Target, a zinc ribbon domain-containing protein from Streptomycetaceae (possibly one domain of it): MSAVDAVDAVSVPGAGGAVAALEAPPVPCPLCRVPADPVTLRCPSCREDLSVLFRLRYAGRIDYNRALEALAAGEGPLALGLLHRAVAAEPGLRPARDLLESLGGAGPEGGEPVGREGDTP

Starting design, a 70-residue minibinder: SDIIDRLERLLEEAERILKSPSLSGREKYREIMKILASILMEIENISPSERREVARLERRMEDIVDRLPQ

Backbone model:
């Protein structure tokens, strides 16, 4: 995951402010017991590709972070679907549940696709 | 759905590989990761409305990974 912008905040109407992407630290190699390279997701010892393990370990967080990107792009229905998937994958993921509840499933879209004050032409 | 049924069959194959008495831990890891990678690719094509089925598949994949030899 391109985690360099994982701390970026997304403005979400009705959520009471910006929300931040979630961190996803490297997974340990099950064969060598060393952490994966955070950029390549490969074991530095045996060179096995650990990206599948990374995706499985953090499936809920990955979907949540994708939902934030969809909200920033104005794709509300996609974001809601991704949030529902994130909660289903990781029910204890409070940021995803809180964001989903703040959007109410129907979302407080406010009638206009405005993201901020002053952005209305 | 037809996609979910196919993915369940792939998981059954991964479980059979996990139980193989003749494969080394590295061989099991590689064969199982090929299968799980295919499942993860297909999951991205599944509608978000089937989120419970996807979550169930993901939990089964995590169980398989937890049982890989270490």
């Amino acid at each position: 995951m391109s985690a360099v912008d994982a701390v970026d905040a997304v403005s979400v109407p009705g959520a009471g402010g910006a929300v931040a992407a979630l961190e996803a630290p490297p997974v340990p190699c099950p064969l060598c017991r060393v952490p994966a390279d955070p950029v390549t997701l490969r074991c530095p010892s045996c060179r096995e590709d650990l990206s599948v393990l990374f995706r499985l370990r953090y499936a809920g967080r990955i979907d949540y972070n994708r939902a934030l990107e969809a909200l920033a792009a104005g794709e509300g229905p996609l974001a809601l679907g991704l949030l529902h998937r994130a909660v289903a994958a990781e029910p204890g993921l409070r940021p995803a549940r809180d964001l989903l509840e703040s959007l109410g499933g129907a979302g407080p879209e406010g009638g206009e696709p405005v993201g901020r004050e002053g952005d209305t032409p | 759905s037809d996609i979910i049924d196919r993915l369940e069959r792939l998981l059954e194959e991964a479980e059979r590989i996990l139980k193989s008495p003749s494969l080394s831990g590295r061989e099991k890891y590689r064969e199982i990761m090929k299968i799980l990678a295919s499942i993860l690719m297909e999951i991205e094509n599944i509608s978000p409305s089937e989120r419970r089925e996807v979550a169930r598949l993901e939990r089964r994949m995590e169980d398989i990974v937890d049982r890989l030899p270490q």

The binder's second and third helices covered a hydrophobic strip on the target formed by Pro30, Leu31, Val52, Leu53 and Leu56. At one end, binder Arg26 and Arg30 formed salt bridges with target Glu48. Toward the other, binder Glu44 paired with target Arg55 and Arg66, and the third helix reached target His84 and Ala88.

All structures and effects described here came from computational prediction, and none was confirmed by experiment. Each variant was compared with the parent sequence, meaning the best design up to that point.

## Variant 1: positions 33 and 58

Met33→Tyr with Glu58→Ala gave a predicted loss. Binder Met33 had rested against target Val52 and Leu53, while Glu58 lay near the like-charged target Asp63. A rigid ring may have fitted poorly where flexible methionine had been, but the variant could not be placed reliably, and neither mutation was tested alone.

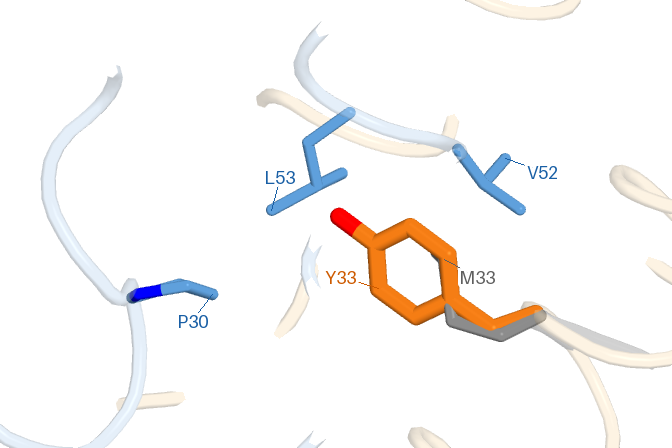
Met33→Tyr near target Pro30, Val52 and Leu53, with the variant laid onto the parent's pose (old side chain gray, new one orange, target residues blue). Throughout, dashed lines are the polar contacts of just the one model drawn; only those that persist from model to model count as bonds in the text.

## Variant 2: position 55

Ala55→Tyr ranked about level with the parent sequence and was not kept. Alanine, on the third helix, had touched target Ala88, and tyrosine extended that contact to Ala89. There appeared to be room for a ring here, but little reward for it.

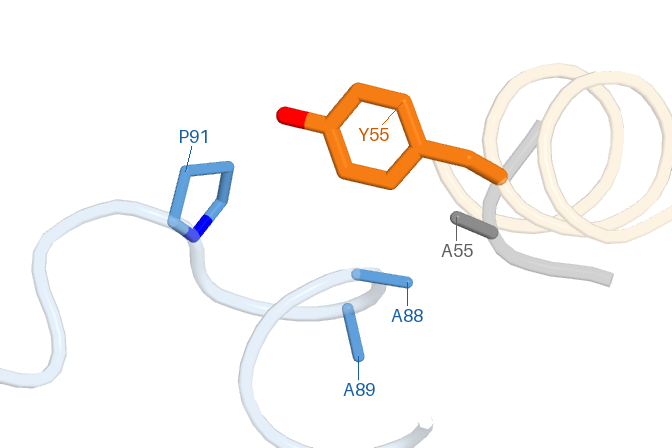
Ala55→Tyr beside target Ala88, Ala89 and Pro91.

## Variant 3: positions 37, 51 and 69

Ala37→Val, Arg51→Glu and Pro69→Thr together made the design less likely to bind, by the model. Binder Arg51 had leaned on target His84, while Ala37 only grazed target Val52, and Pro69 target Leu31. With no dependable structure for the variant, the effect of the charge reversal could not be separated from that of the β-branched residues.

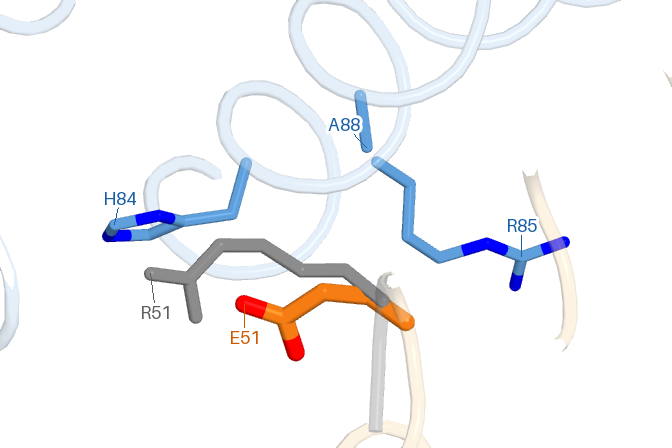
Arg51→Glu near target His84, Arg85 and Ala88.

## Variant 4: positions 26 and 40

Arg26→Leu with Leu40→Phe scored below the parent sequence. The first removed a salt bridge to target Glu48. The second enlarged a side chain already nestled against target Val52, Arg55 and Leu56. Either lost charge pairing or crowding could have been responsible, since the modelled arrangement was too uncertain to interpret.

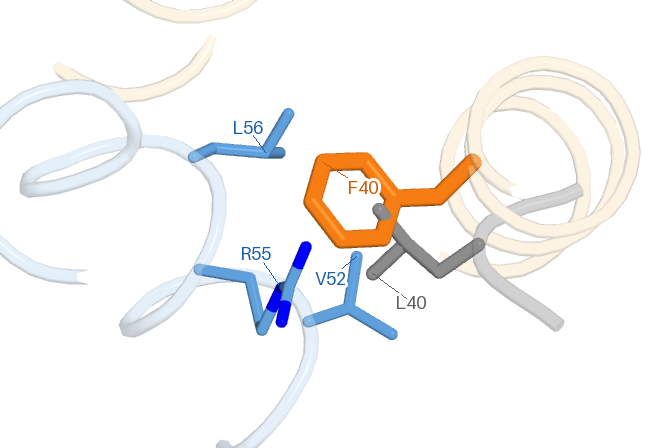
Leu40→Phe beside target Val52, Arg55 and Leu56.

## Variant 5: position 36

Leu36→Phe produced a large predicted gain and became the parent sequence. Leucine, on the second helix, had contacted target Val52, whereas phenylalanine lay against target Leu56. Binder Glu58 and Glu62 also settled onto that leucine, and Arg26 drew against target Glu48, although Leu40 lost touch with target Val52. The larger ring probably filled the space over the hydrophobic strip better and reseated the surrounding helices.

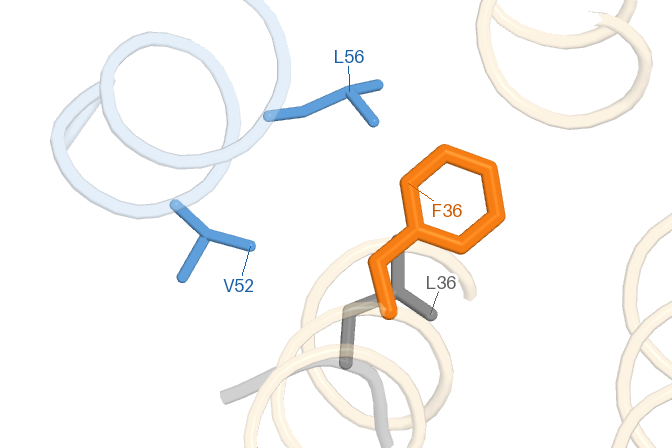
Leu36→Phe with target Val52 and Leu56.

## Variant 6: position 29

Tyr29→Phe left predicted binding essentially unchanged and was set aside. Removing the hydroxyl cost a hydrogen bond to the backbone of target Asp49. The ring kept its contacts with target Pro30, Leu31, Glu48 and Leu50 and added Leu53, while binder Gln70 gained a hydrogen bond to target Arg33. Either the hydroxyl mattered little or the new contacts made up for it.

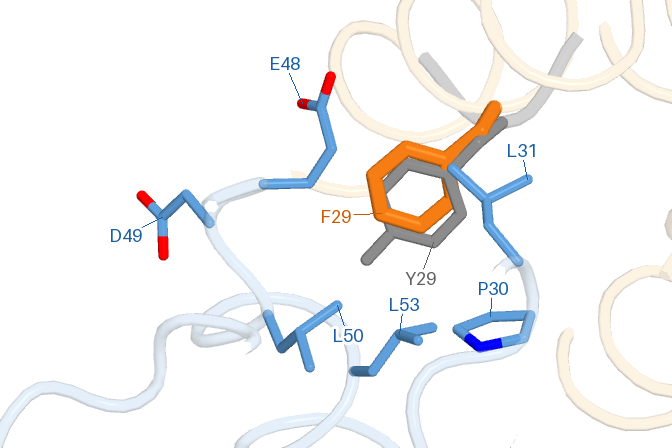
Tyr29→Phe among target Pro30, Leu31, Glu48, Asp49, Leu50 and Leu53.

## Variant 7: position 58

With Glu58→Val, predicted binding was weaker. Glutamate had lain against target Leu56, which the shorter valine hardly reached. A hydrophobic neighbor thus did not guarantee that a hydrophobic replacement would help. Side-chain length may have mattered, as may valine's modest tendency to form helices.

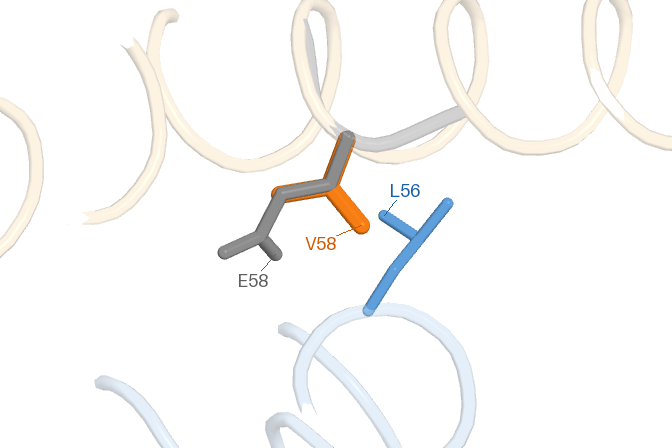
Glu58→Val beside target Leu56, with the parent laid onto the new pose.

## Variant 8: positions 61 and 62

Met61→Phe with Glu62→Arg ranked worse than the parent sequence. Phenylalanine preserved methionine's contact with target Leu56. Glu62 had touched the same leucine and formed a salt bridge with target Arg57, but arginine found no stable partner. Binder Glu58 also came away from target Leu56, and Arg26 loosened against target Glu48. Placing positive charge near an arginine was a plausible cause, though the added bulk at 61 could have contributed.

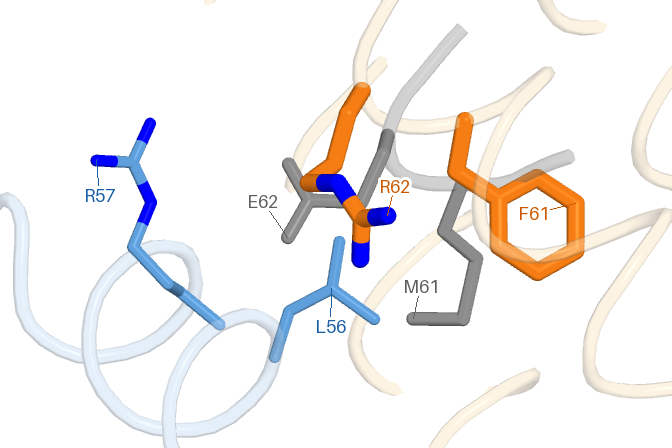
Glu62→Arg and Met61→Phe near target Leu56 and Arg57.

## Variant 9: position 68

Leu68→Met scored much like the parent sequence, which stayed in place. Leucine, late in the third helix, had touched target Pro30, while methionine made no consistent contact. Elsewhere, the backbone of binder Glu44 gained a hydrogen bond to target Arg85. The leucine's contact seemed dispensable, or its loss was offset.

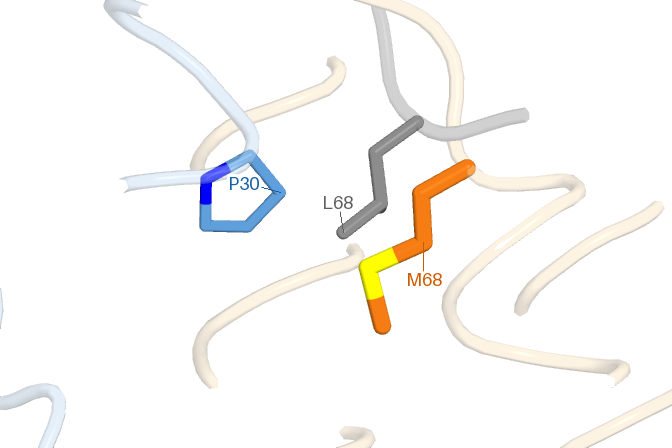
Leu68→Met near target Pro30.

## Variant 10: positions 51 and 69

Arg51→Asn with Pro69→Ala brought a predicted gain, and both were carried forward. Arg51 had by now been resting on target Ala88. Asparagine instead lay against target Arg85 and hydrogen-bonded to it, as did the backbone of binder Ile46. Pro69 had only brushed target Pro30 and Leu31, whereas alanine sat against Pro30 and bonded through its backbone to target Arg33.

A neutral amide may have suited an arginine neighbor better than another positive charge did, and removing proline may have relaxed the helix end. The share of each mutation remained unknown.

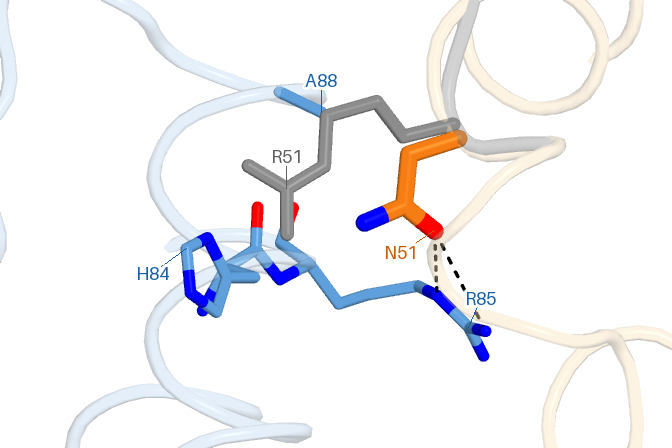
Arg51→Asn near target His84, Arg85 and Ala88, with the parent laid onto the new pose.

## Variant 11: positions 37, 44 and 58

Ala37→Gly, Glu44→Ala and Glu58→Gln made the design more likely to bind, by the model, and this became the parent sequence. Glu44 had retained only faint contact with target Arg55 and Arg66, while alanine's backbone hydrogen-bonded to Arg66. Position 37 remained marginal, with glycine skimming target Val52 and Arg55. Gln58 traded glutamate's firmer contact with target Leu56 for light ones with Leu56, Ala59 and Ala89.

Binder Arg26 loosened against target Glu48, and Tyr29 left target Leu53. Smaller side chains may have let the second helix approach target Arg66, but the contacts explained the gain only in part, and no mutation was isolated.

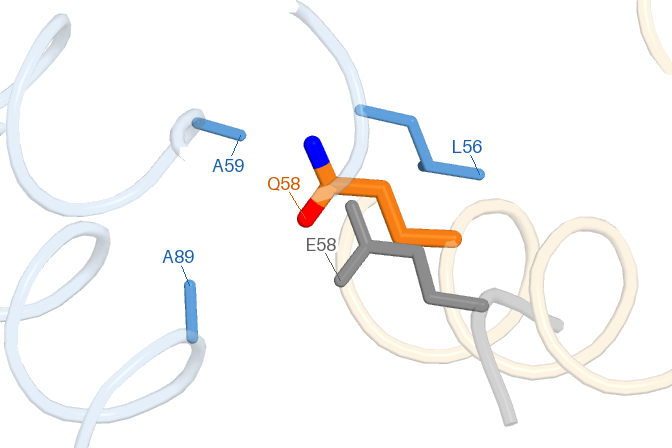
Glu58→Gln near target Leu56, Ala59 and Ala89.

## Variant 12: positions 26 and 48

Arg26→Leu with Pro48→Val resulted in a predicted loss. Leucine still touched target Leu31 and lay against Glu48, but could not form arginine's salt bridge. In the loop between the second and third helices, Pro48 had covered target Leu78 and Gly81, and valine shifted to Gly81 and Leu82. Arg26→Leu had now appeared in two losses, which suggested a role for the charge, although it was never tested alone.

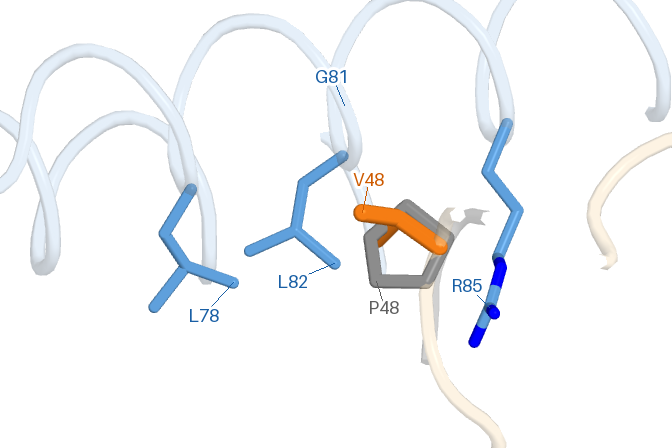
Pro48→Val near target Leu78, Gly81, Leu82 and Arg85.

## Variant 13: position 46

Ile46→Leu made no clear difference to the ranking and was not adopted. Both residues hydrogen-bonded to target Arg85 through the backbone of the binder's loop. Such a bond does not directly involve the side chain, which probably explained why the swap was tolerated.

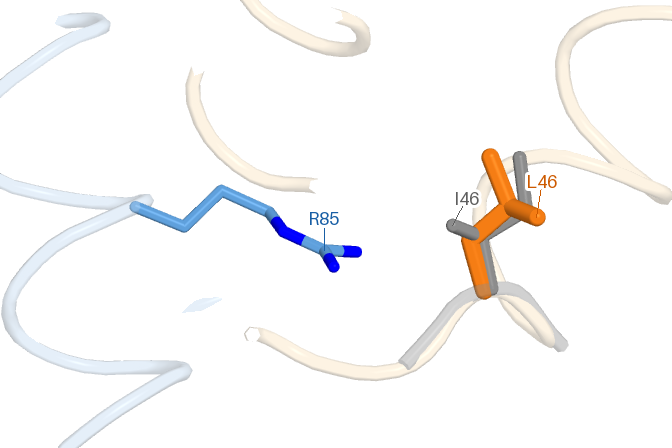
Ile46→Leu beside target Arg85.

## Variant 14: positions 37 and 61

Gly37→Asn with Met61→Leu scored on a par with the parent sequence, so neither was retained. Asparagine turned glycine's glancing contacts into a hydrogen bond with target Arg55. Leucine touched target Leu56 as methionine had, and binder Tyr29 regained target Leu53. The added bond brought no evident net benefit, perhaps because exposed polar groups bond about as well to water.

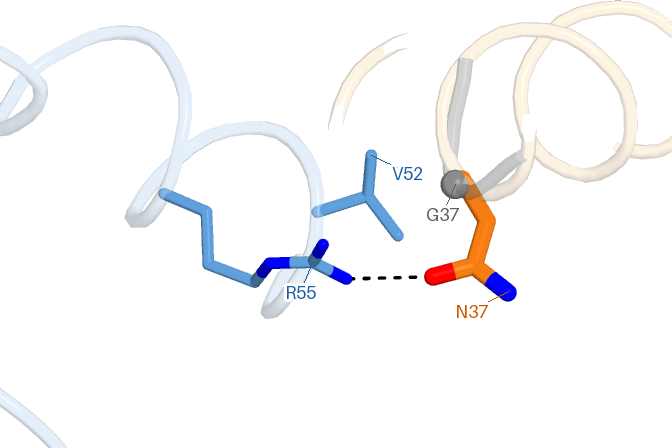
Gly37→Asn near target Val52 and Arg55.

## Variant 15: positions 33, 48 and 62

Met33→Tyr, Pro48→Ser and Glu62→Lys together weakened predicted binding. Tyrosine kept target Val52 but gave up Leu53, turning to hydrogen-bond with Asp49 and Ser51. Serine kept target Gly81 but lost Leu78, and lysine touched target Leu56 as glutamate had.

Binder Tyr29 reached target Leu53 and Ala55 reached target Ala88, but binder Ala44 lost its bond to target Arg66, and Val54 left target Arg85. Reduced hydrophobic contact may have outweighed the new polar bonds, though each of these positions had only been changed alongside others.

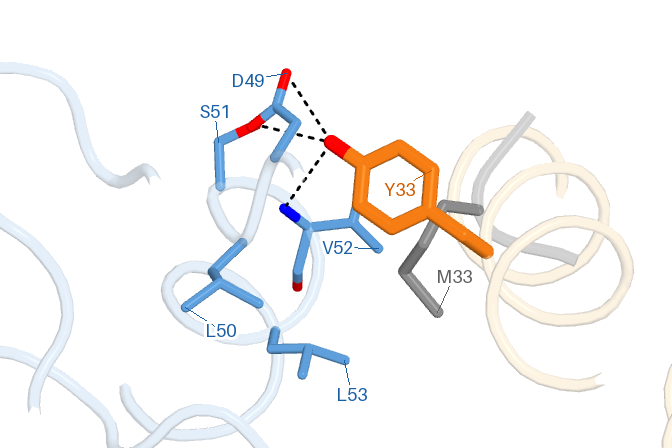
Met33→Tyr among target Asp49, Leu50, Ser51, Val52 and Leu53.

## Variant 16: position 43

Ile43→Asp caused a large predicted loss. Isoleucine, late in the second helix, had hydrogen-bonded to target Arg85 through its backbone. Aspartate formed a salt bridge with that arginine but also came close to the negatively charged target Asp63. The backbone bonds from binder Ile46 and Ser47 to target Arg85 disappeared, as did the one from Ala44 to target Arg66. The new charge seemed to have disrupted this network at a cost the salt bridge could not repay.

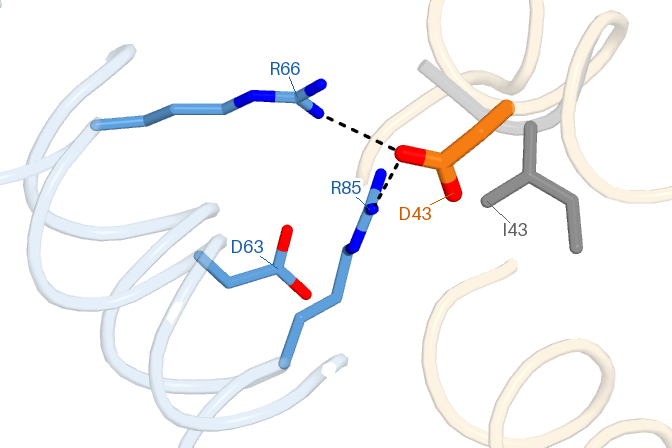
Ile43→Asp among target Asp63, Arg66 and Arg85.

## Variant 17: positions 66 and 70

Asp66→Ala with Gln70→Glu was neutral in the prediction and was not kept. Binder Asp66 had only just reached target Arg57, and alanine made no lasting contact. At the chain end, glutamate grazed target Arg33 as glutamine had. Both positions appeared too peripheral for their charges to matter much.

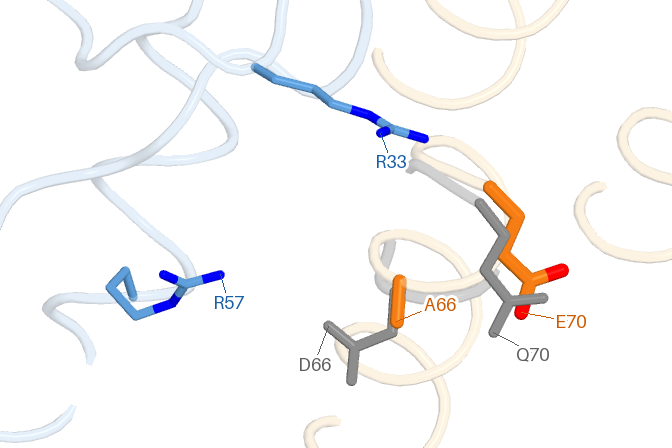
Gln70→Glu and Asp66→Ala near target Arg33 and Arg57.

## What the predictions favored

The best design was variant 11, which ranked far above the start and had a confidently predicted interface. It carried Leu36→Phe, Ala37→Gly, Glu44→Ala, Arg51→Asn, Glu58→Gln and Pro69→Ala.

Final sequence: SDIIDRLERLLEEAERILKSPSLSGREKYREIMKIFGSILMEIANISPSENREVARLQRRMEDIVDRLAQ

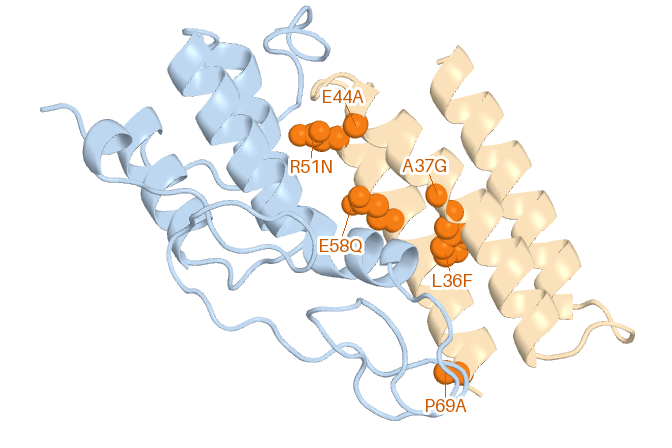
The whole final complex, with the target pale blue, the binder pale orange and side chains that differ from the start shown as orange spheres.

The predictions favored close hydrophobic cover of target Val52, Leu53 and Leu56, supplied by binder Met33, Phe36, Leu40, Met61 and Val65. Phenylalanine at 36 was the only mutation shown to help by itself. At one end, they favored an aromatic ring at binder position 29 against target Pro30 and Leu31, with Arg26 and Arg30 paired to target Glu48. Nearby, Ala69 met target Pro30 and Arg33.

At the other end, the preferred design met target arginines with neutral groups. The backbones of binder Ile43, Ile46 and Ser47, together with the Asn51 amide, engaged target Arg85, and the backbone of Ala44 engaged target Arg66. Binder Pro48 covered target Leu78 and Gly81.

The clearest things to avoid were aspartate at binder position 43 and, less severely, valine at 58, where the long, polar glutamate and glutamine featured in better designs. Evidence from combined mutations also argued against leucine at 26, tyrosine at 33, replacing Pro48, and positive charge at 62. Extra salt bridges or hydrogen bonds did not reliably improve predicted binding, especially when they came at the expense of existing packing or backbone bonds.